The target is an OmpA family protein from Aquisalimonas sp. 2447.

Target sequence: MPPHEPLLGKLARALEAVEGRIVVAGHTDSQAIRTTRFPSNWHLSLERANSVARQLDERASLSGRLLPEGRGATEPVAGNDTAEGRARNRRVTIEIRTQ

Starting nanobody, numbered sequentially along the chain: EVQLVESGGGLVQPGGSLRLSCAASGRTISTYVLAWFRQAPGQEREFVAGITPDGAIILYADSVRGRFTNSRDNSKNTLYLQMNSLRAEDTAVYYCAAGRGFPNLGRVPESDFDYWGQGTLVTVSS

Computed backbone of the complex, before any changes:
């Protein structure tokens, strides 16, 4: 099971220490997706963001500061023409936004 | 034992871009959180960005959000920082670090990171 469990607790506590809003942005690779649950890459990316936000909220007092967003495939960090690049694009970014 | 070596620093004009690399040697870094920190003259070292071992979660400080992209390639044992829209306040020595967790972002205790590079200087000046 995911090696992130202790890390998510540490991340959540680190985020408690800063002011402002916390954008939790989900990202996909460029492969088109259309399922009943996820009609588009945007929907999948938002659910990815929501999942991480829920896990953070369970581990620290961050209620009201977490802003989940879906970004679809619009911000790649690697090429989408290889499986390795697509795996790197399937990610969540956490961006601190002070007021 | 892990040894981290940064490269890619240099002189660049405001609005410009640089790409930093951090190569690890000794043993694989695939199980570590990897992070970038920076230290400007006369200031405390500050967190810039961090990334989980599998690359699935990436954290950015407010000062760099939207401008910097942190990524890792575990097959090459390398961490990257793509820096766009650079500003004078980004001038600093940039350090790569490897450790077991994320730092406290309000206060940055270096004890969460076991290995540090020597740093690479980035100067943003007209």
């Amino acid at each position: 099971m995911p090696p992130h469990e202790p890390l998510l607790g540490k991340l959540a506590r680190a985020l408690e220490a800063v002011e402002g809003r916390i954008v939790v942005a989900g990202h996909t690779d460029s492969q088109a997706i259309r399922t009943t649950r996820f009609p588009s890459n945007w929907h999948l990316s938002l659910e990815r963001a929501n999942s991480v936000a829920r896990q953070l909220d369970e581990r620290a007092s961050l209620s009201g500061r977490l802003l989940p967003e879906g970004r679809g495939a619009t911000e790649p960090v690697a090429g989408n023409d290889t499986a390795e690049g697509r795996a790197r694009n399937r990610r969540v970014t956490i961006e601190i936004r002070t007021q | 034992e892990v040894q981290l070596v940064e490269s890619g620093g240099g002189l660049v004009q405001p609005g410009g871009s640089l790409r930093l690399s951090c190569a690890a040697s000794g043993r694989t870094i695939s199980t570590y959180v990897l992070a970038w920190f920076r230290q400007a003259p006369g200031q405390e070292r500050e967190f810039v960005a961090g990334i989980t071992p599998d690359g699935a979660i990436i954290l950015y400080a407010d000062s760099v959000r939207g401008r910097f992209t942190n990524s890792r390639d575990n097959s090459k044992n390398t961490l990257y920082l793509q820096m766009n829209s650079l500003r004078a306040e980004d001038t600093a020595v940039y350090y790569c670090a490897a450790g077991r967790g994320f730092p406290n972002l309000g206060r940055v205790p270096e004890s969460d990171f076991d290995y540090w590079g020597q740093g690479t200087l980035v100067t943003v000046s007209s």

All structures and binding effects described here, however plausible, are computed rather than measured.

## Leu105 to Phe

The starting nanobody is the first template, and the mutation is Leu105 to Phe in CDR3. The leucine rests against Ala14 and Val18 of the target. The result is a predicted loss, and the mutant cannot be placed reliably on the target. An aromatic ring may fit poorly against these small aliphatic side chains.

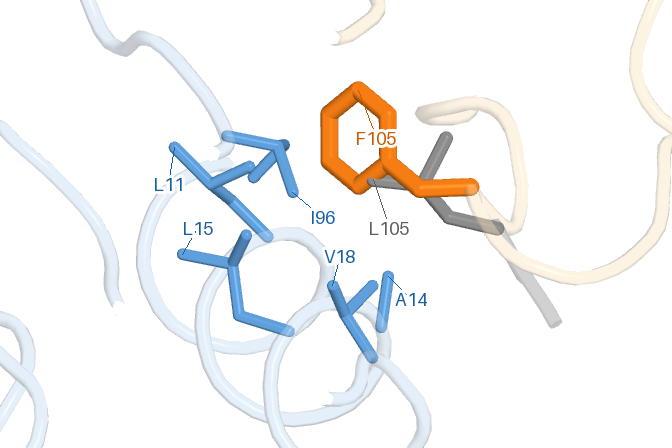
Leu105 to Phe, with the old side chain in gray, the new one in orange and target residues, including Ala14, Leu15 and Val18, in blue. These views use one predicted model apiece and draw its polar contacts as dashes; the discussion ignores those that don't recur across predictions.

## Leu105 to Ala

Leu105 to Ala shortens the side chain that meets target Ala14 and Val18. It is predicted to be deleterious. No dependable model of the complex emerges, but alanine is probably too short to keep the leucine's hydrophobic contacts.

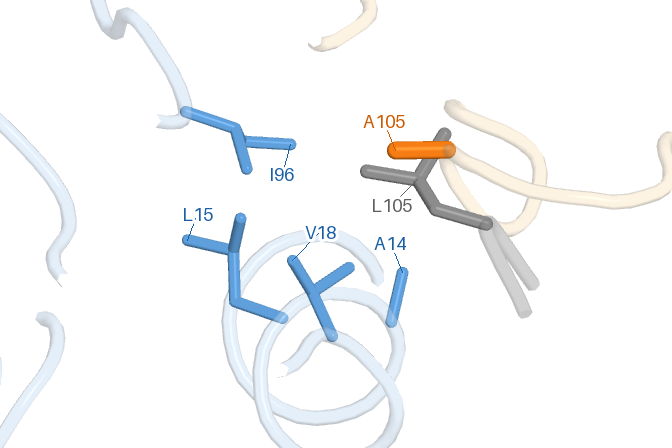
Leu105 to Ala, with target Ala14, Leu15, Val18 and Ile96.

## Gly106 to Asp

Gly106 to Asp adds a charge where CDR3 only grazes target Ala17 and Val18. A large predicted loss follows, and the binding mode becomes uncertain. A carboxylate may be unwelcome beside this nonpolar surface, or the loop may need glycine's backbone freedom.

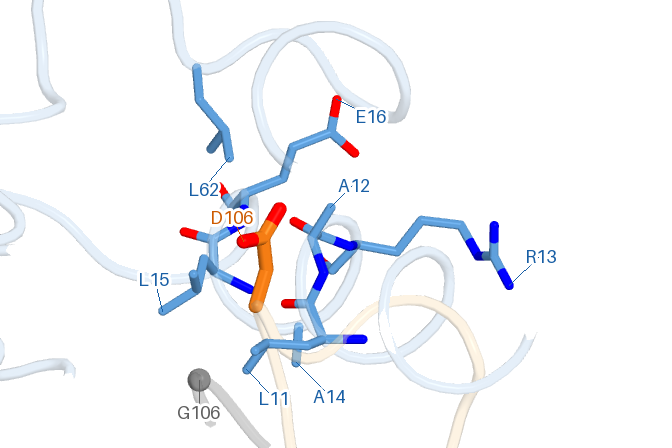
Gly106 to Asp overlaid on the template's pose, with target residues Leu11 through Glu16 and Leu62.

## Leu105 to Arg

Leu105 to Arg replaces the binder's contact with target Ala14 and Val18 with a long, positive side chain. This is predicted to be strongly deleterious. The mutant has no trustworthy placement, though the cost of burying a charge on a hydrophobic patch is a likely cause.

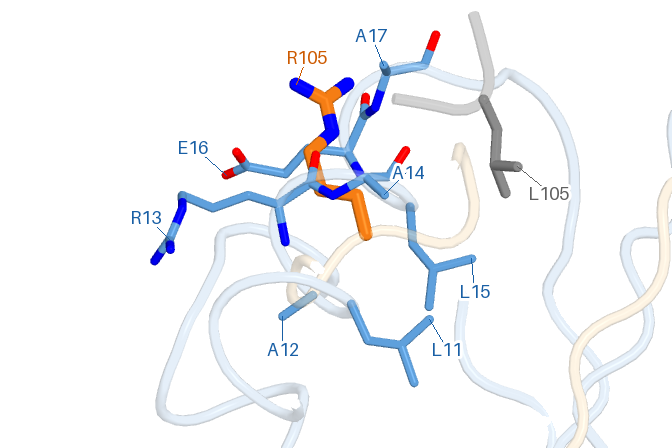
Leu105 to Arg overlaid on the template's pose, with target residues Leu11 through Ala17.

## Phe102 to Ile

Phe102 to Ile changes the CDR3 residue that leans on target Leu11. The mutant shows a predicted loss, and its contacts cannot be assigned with confidence. Both side chains are hydrophobic, so the ring's reach or shape may be what matters.

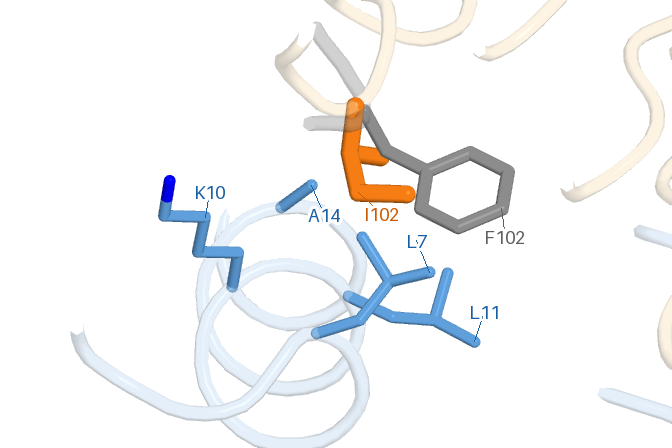
Phe102 to Ile, with target Leu7, Lys10, Leu11 and Ala14.

## Asn104 to Val

Asn104 to Val makes a polar CDR3 position nonpolar. The asparagine has only a glancing contact with target Ala17. The mutation is predicted to be neutral and is not kept. Valine finds no consistent partner on the target, which suggests that this position adds little directly to the interface.

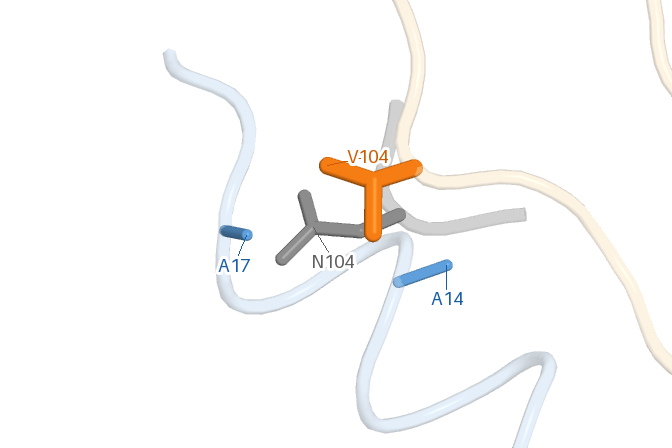
Asn104 to Val, with target Ala14 and Ala17.

## Asn104 to Phe

Asn104 to Phe puts a ring where the asparagine brushes target Ala17. Here the predicted loss is large, and the complex cannot be modelled reliably. Since valine is tolerated, bulk is a more likely problem than the removal of the amide.

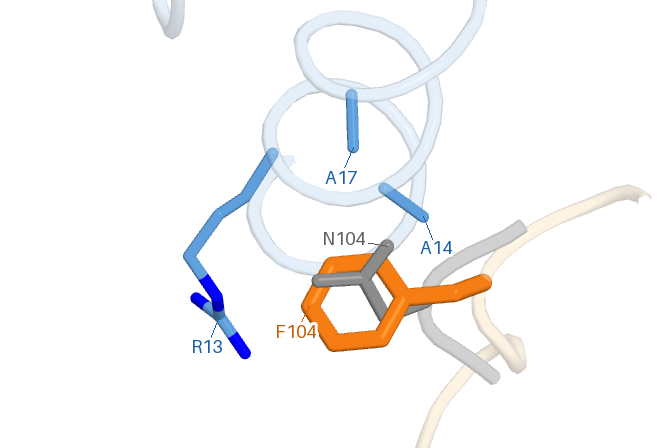
Asn104 to Phe, with target Arg13, Ala14 and Ala17.

## Thr52 to Met

In CDR2, Thr52 to Met lengthens a residue that only just reaches target His4. It brings a large predicted gain, and this mutant becomes the template. Met52 settles against Leu7, Leu8 and Leu11 on a target helix. The flexible, nonpolar side chain probably covers a hydrophobic surface that lies beyond threonine's reach.

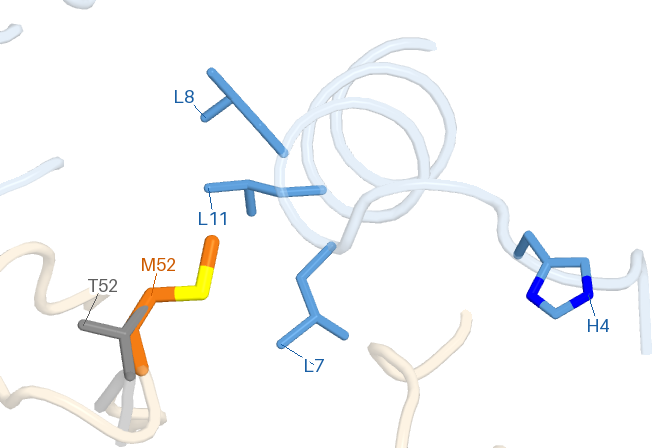
Thr52 to Met, with target His4, Leu7, Leu8 and Leu11.

## Ala56 to Phe

Ala56 to Phe enlarges a CDR2 residue whose contact is a backbone hydrogen bond with Val92 on a target strand. The mutation is predicted to be beneficial and joins Met52 in the template. Phe56 keeps that bond and lies against target His4, Arg48, Arg90, Arg91 and Val92. Aromatic rings pack well against arginine and histidine, which may explain the result.

Nearby, binder Met52 now meets target His4, while binder Asp54 touches target Pro3 and hydrogen bonds to the His4 backbone. Binder Val33 and Met52 lose target Leu7 and Leu8, respectively, and binder Arg65 loses its hydrogen bond to target Ile96.

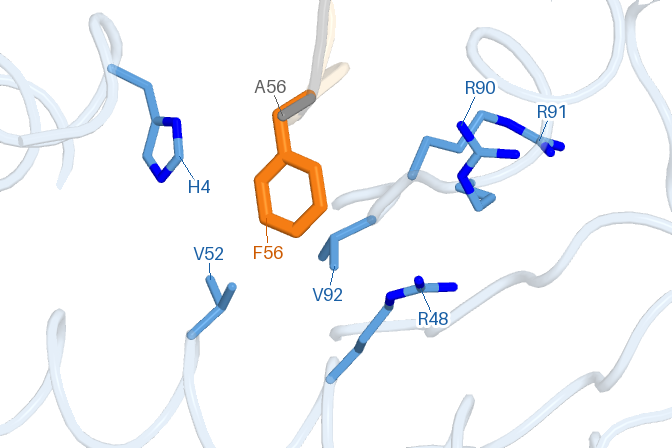
Ala56 to Phe, with target His4, Arg48, Val52, Arg90, Arg91 and Val92.

## Pro103 to Glu

Pro103 to Glu places an acid in CDR3, where the proline skims target Ala14. The outcome is a predicted gain, so Glu103 is carried forward with Met52 and Phe56. It lies alongside target Lys10 and forms a salt bridge with it, the likely source of the benefit.

The loop's other contacts shift too. Binder Phe102 trades packing against target Leu11 for a backbone hydrogen bond with it, binder Arg100 loses its backbone hydrogen bond to target Lys10, and binder Leu105 leaves target Val18.

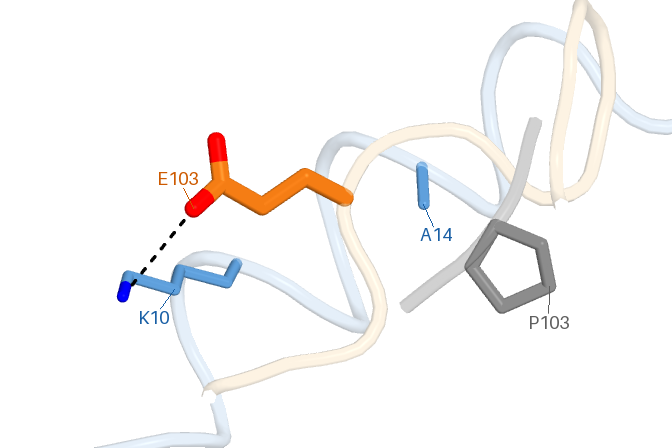
Pro103 to Glu, with the previous binder overlaid on the new pose beside target Lys10 and Ala14.

## Asp54 to Ile

Asp54 to Ile replaces the CDR2 residue that touches target Pro3 and His4 and hydrogen bonds to both the backbone and side chain of His4. It is predicted to be strongly deleterious. Ile54 makes no lasting target contact. Binder Met52 and Phe56 both lose His4, and Met52 also loses target Leu11. Isoleucine's side chain cannot form the hydrogen bonds, which appear to hold His4 against the rest of CDR2.

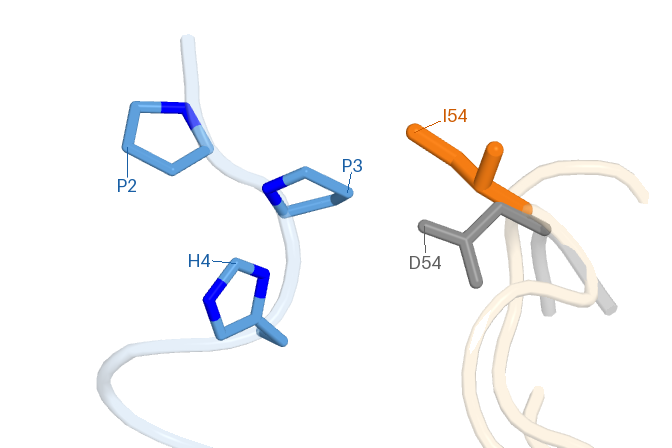
Asp54 to Ile, with target Pro2, Pro3 and His4.

## Leu105 to Ile

Leu105 to Ile moves the branch point of a side chain that, in the current template, contacts target Ala14. This gives a predicted loss. Ile105 touches both Ala14 and Val18, but the salt bridge from binder Glu103 to target Lys10 disappears, as does the backbone bond from binder Phe102 to target Leu11. Branching near the backbone may reposition CDR3 at its neighbours' expense.

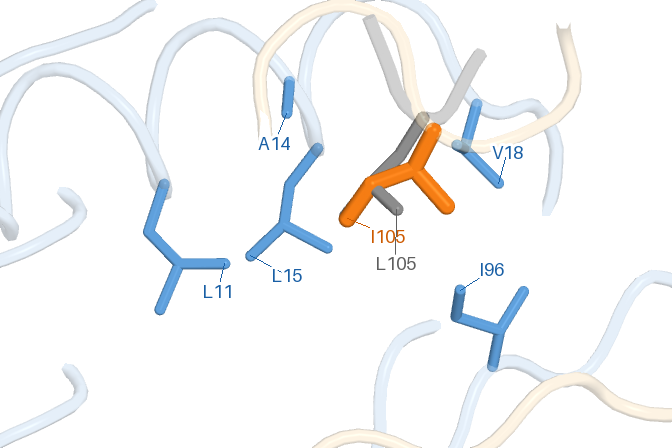
Leu105 to Ile, with target Leu11, Ala14, Leu15, Val18 and Ile96.

## Phe56 to Asn

Phe56 to Asn substitutes a small amide for the ring lying among target His4, Arg48, Arg90, Arg91 and Val92. The change is predicted to be deleterious. Asn56 keeps only the backbone bond to Val92, and binder Met52 and Asp54 lose the contacts with target His4 and Pro3 that arrived with Phe56. Asparagine seems too small to fill this site.

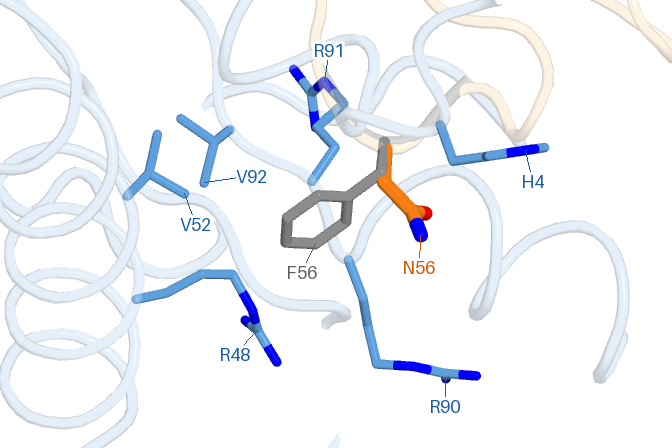
Phe56 to Asn, with target His4, Arg48, Arg90, Arg91 and Val92.

## Glu103 to Trp

Glu103 to Trp exchanges the binder's salt bridge partner for target Lys10 for a large aromatic residue. A predicted loss results. Trp103 makes only marginal contact with target Lys10 and Ala14. Binder Leu105 picks up target Leu15, but binder Phe102 loses its backbone bond to target Leu11. Complementary charge appears more useful here than size.

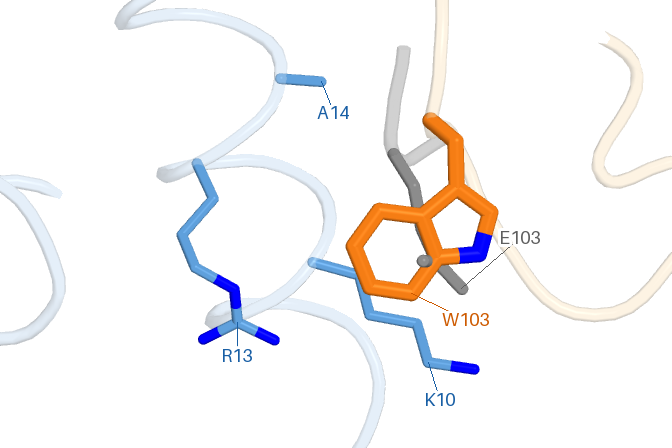
Glu103 to Trp, with target Lys10, Arg13 and Ala14.

## Phe56 to Ile

Phe56 to Ile puts a branched aliphatic side chain in place of the ring that contacts target His4, Val92 and the nearby arginines. It is predicted to be deleterious. As with asparagine, the position keeps only its backbone bond to Val92, and binder Met52 and Asp54 lose the same contacts, although binder Ile57 gains target Val52. Hydrophobicity alone apparently cannot replace a broad, flat ring.

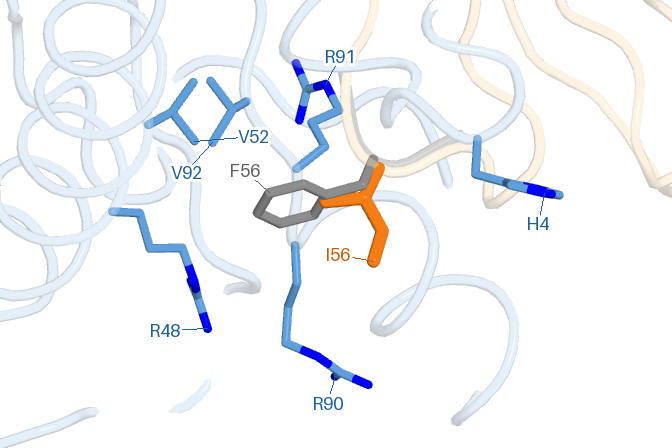
Phe56 to Ile, with target His4, Arg48, Val52, Arg90, Arg91 and Val92.

## Gly55 to Lys

Gly55 to Lys adds a positive side chain where CDR2 lightly touches target Arg91. The mutant shows a large predicted loss. Lys55 still hardly engages Arg91, so its own contacts do not explain the result. Among other shifts, binder Met52 loses target His4 and Leu11, and binder Asp54 loses target Pro3. Glycine may permit a turn that positions these neighbours, and repulsion from Arg91 could also contribute.

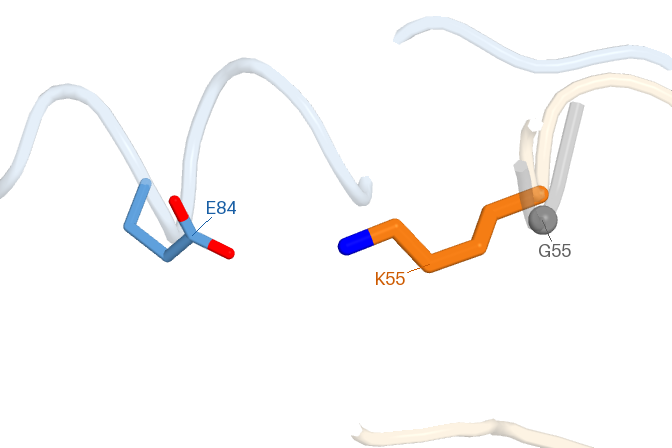
Gly55 to Lys, with target Glu84.

## Asp54 to Trp

Asp54 to Trp puts a bulky ring where the aspartate contacts target Pro3 and hydrogen bonds to target His4. The mutation is predicted to be strongly deleterious. Trp54 rests on target Pro2 instead, binder Met52 and Phe56 lose His4, and Met52 loses target Leu11. The resemblance to the isoleucine mutant suggests that aspartate's hydrogen bonds organize this part of the interface.

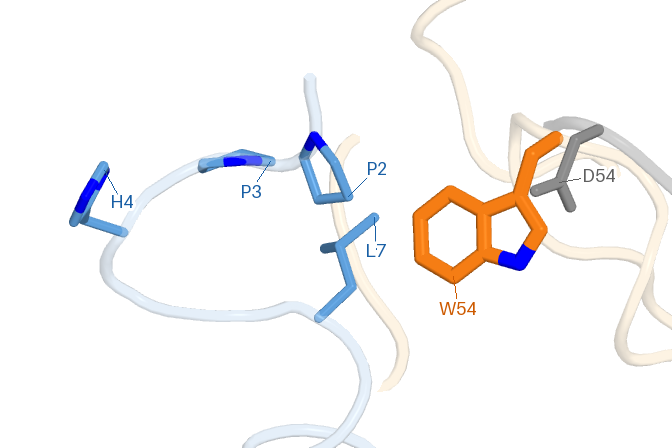
Asp54 to Trp, with target Pro2, Pro3, His4 and Leu7.

## The final design

The best design carries Thr52 to Met, Ala56 to Phe and Pro103 to Glu. Together they give a large predicted gain over the starting nanobody, with a confidently modelled interface.

Final sequence: EVQLVESGGGLVQPGGSLRLSCAASGRTISTYVLAWFRQAPGQEREFVAGIMPDGFIILYADSVRGRFTNSRDNSKNTLYLQMNSLRAEDTAVYYCAAGRGFENLGRVPESDFDYWGQGTLVTVSS

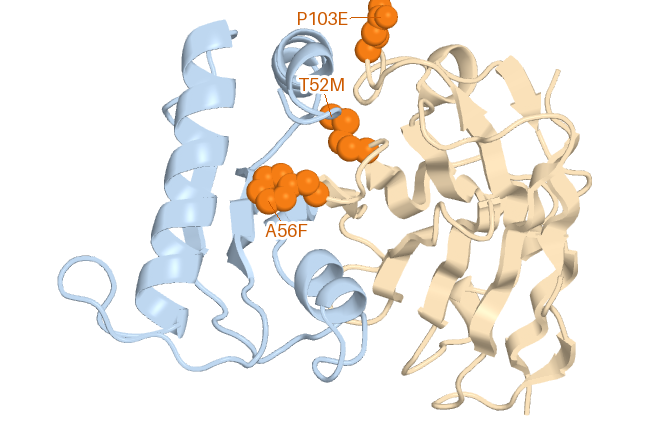
The final complex, with the target in pale blue, the binder in pale orange and the side chains of Met52, Phe56 and Glu103 as orange spheres.

## What the target wants

The predictions favor a binder that pairs with the target's strand while covering the neighbouring helix. Binder Phe56, Ile58, Tyr60 and Asp62 make backbone hydrogen bonds along target Val92, Ile94 and Ile96, though of these binder positions only 56 is varied here.

In CDR2, they favor a long nonpolar side chain at 52 for target Leu7 and Leu11, aspartate at 54 to hydrogen bond with target His4, glycine at 55, and an aromatic ring at 56 among His4 and the target's arginines. In CDR3, they favor phenylalanine over isoleucine at 102, an acid at 103 to pair with target Lys10, and leucine at 105 against target Ala14, where even isoleucine brings a predicted loss.

The changes most worth avoiding, given their large predicted losses, are hydrophobic replacements for Asp54, charged residues in place of Gly55, Leu105 or Gly106, and a bulky ring at 104. Light contact with the target does not make a position free to change: it marks room for predicted gains at 52 and 103, yet 55, 104 and 106 are among the most sensitive positions.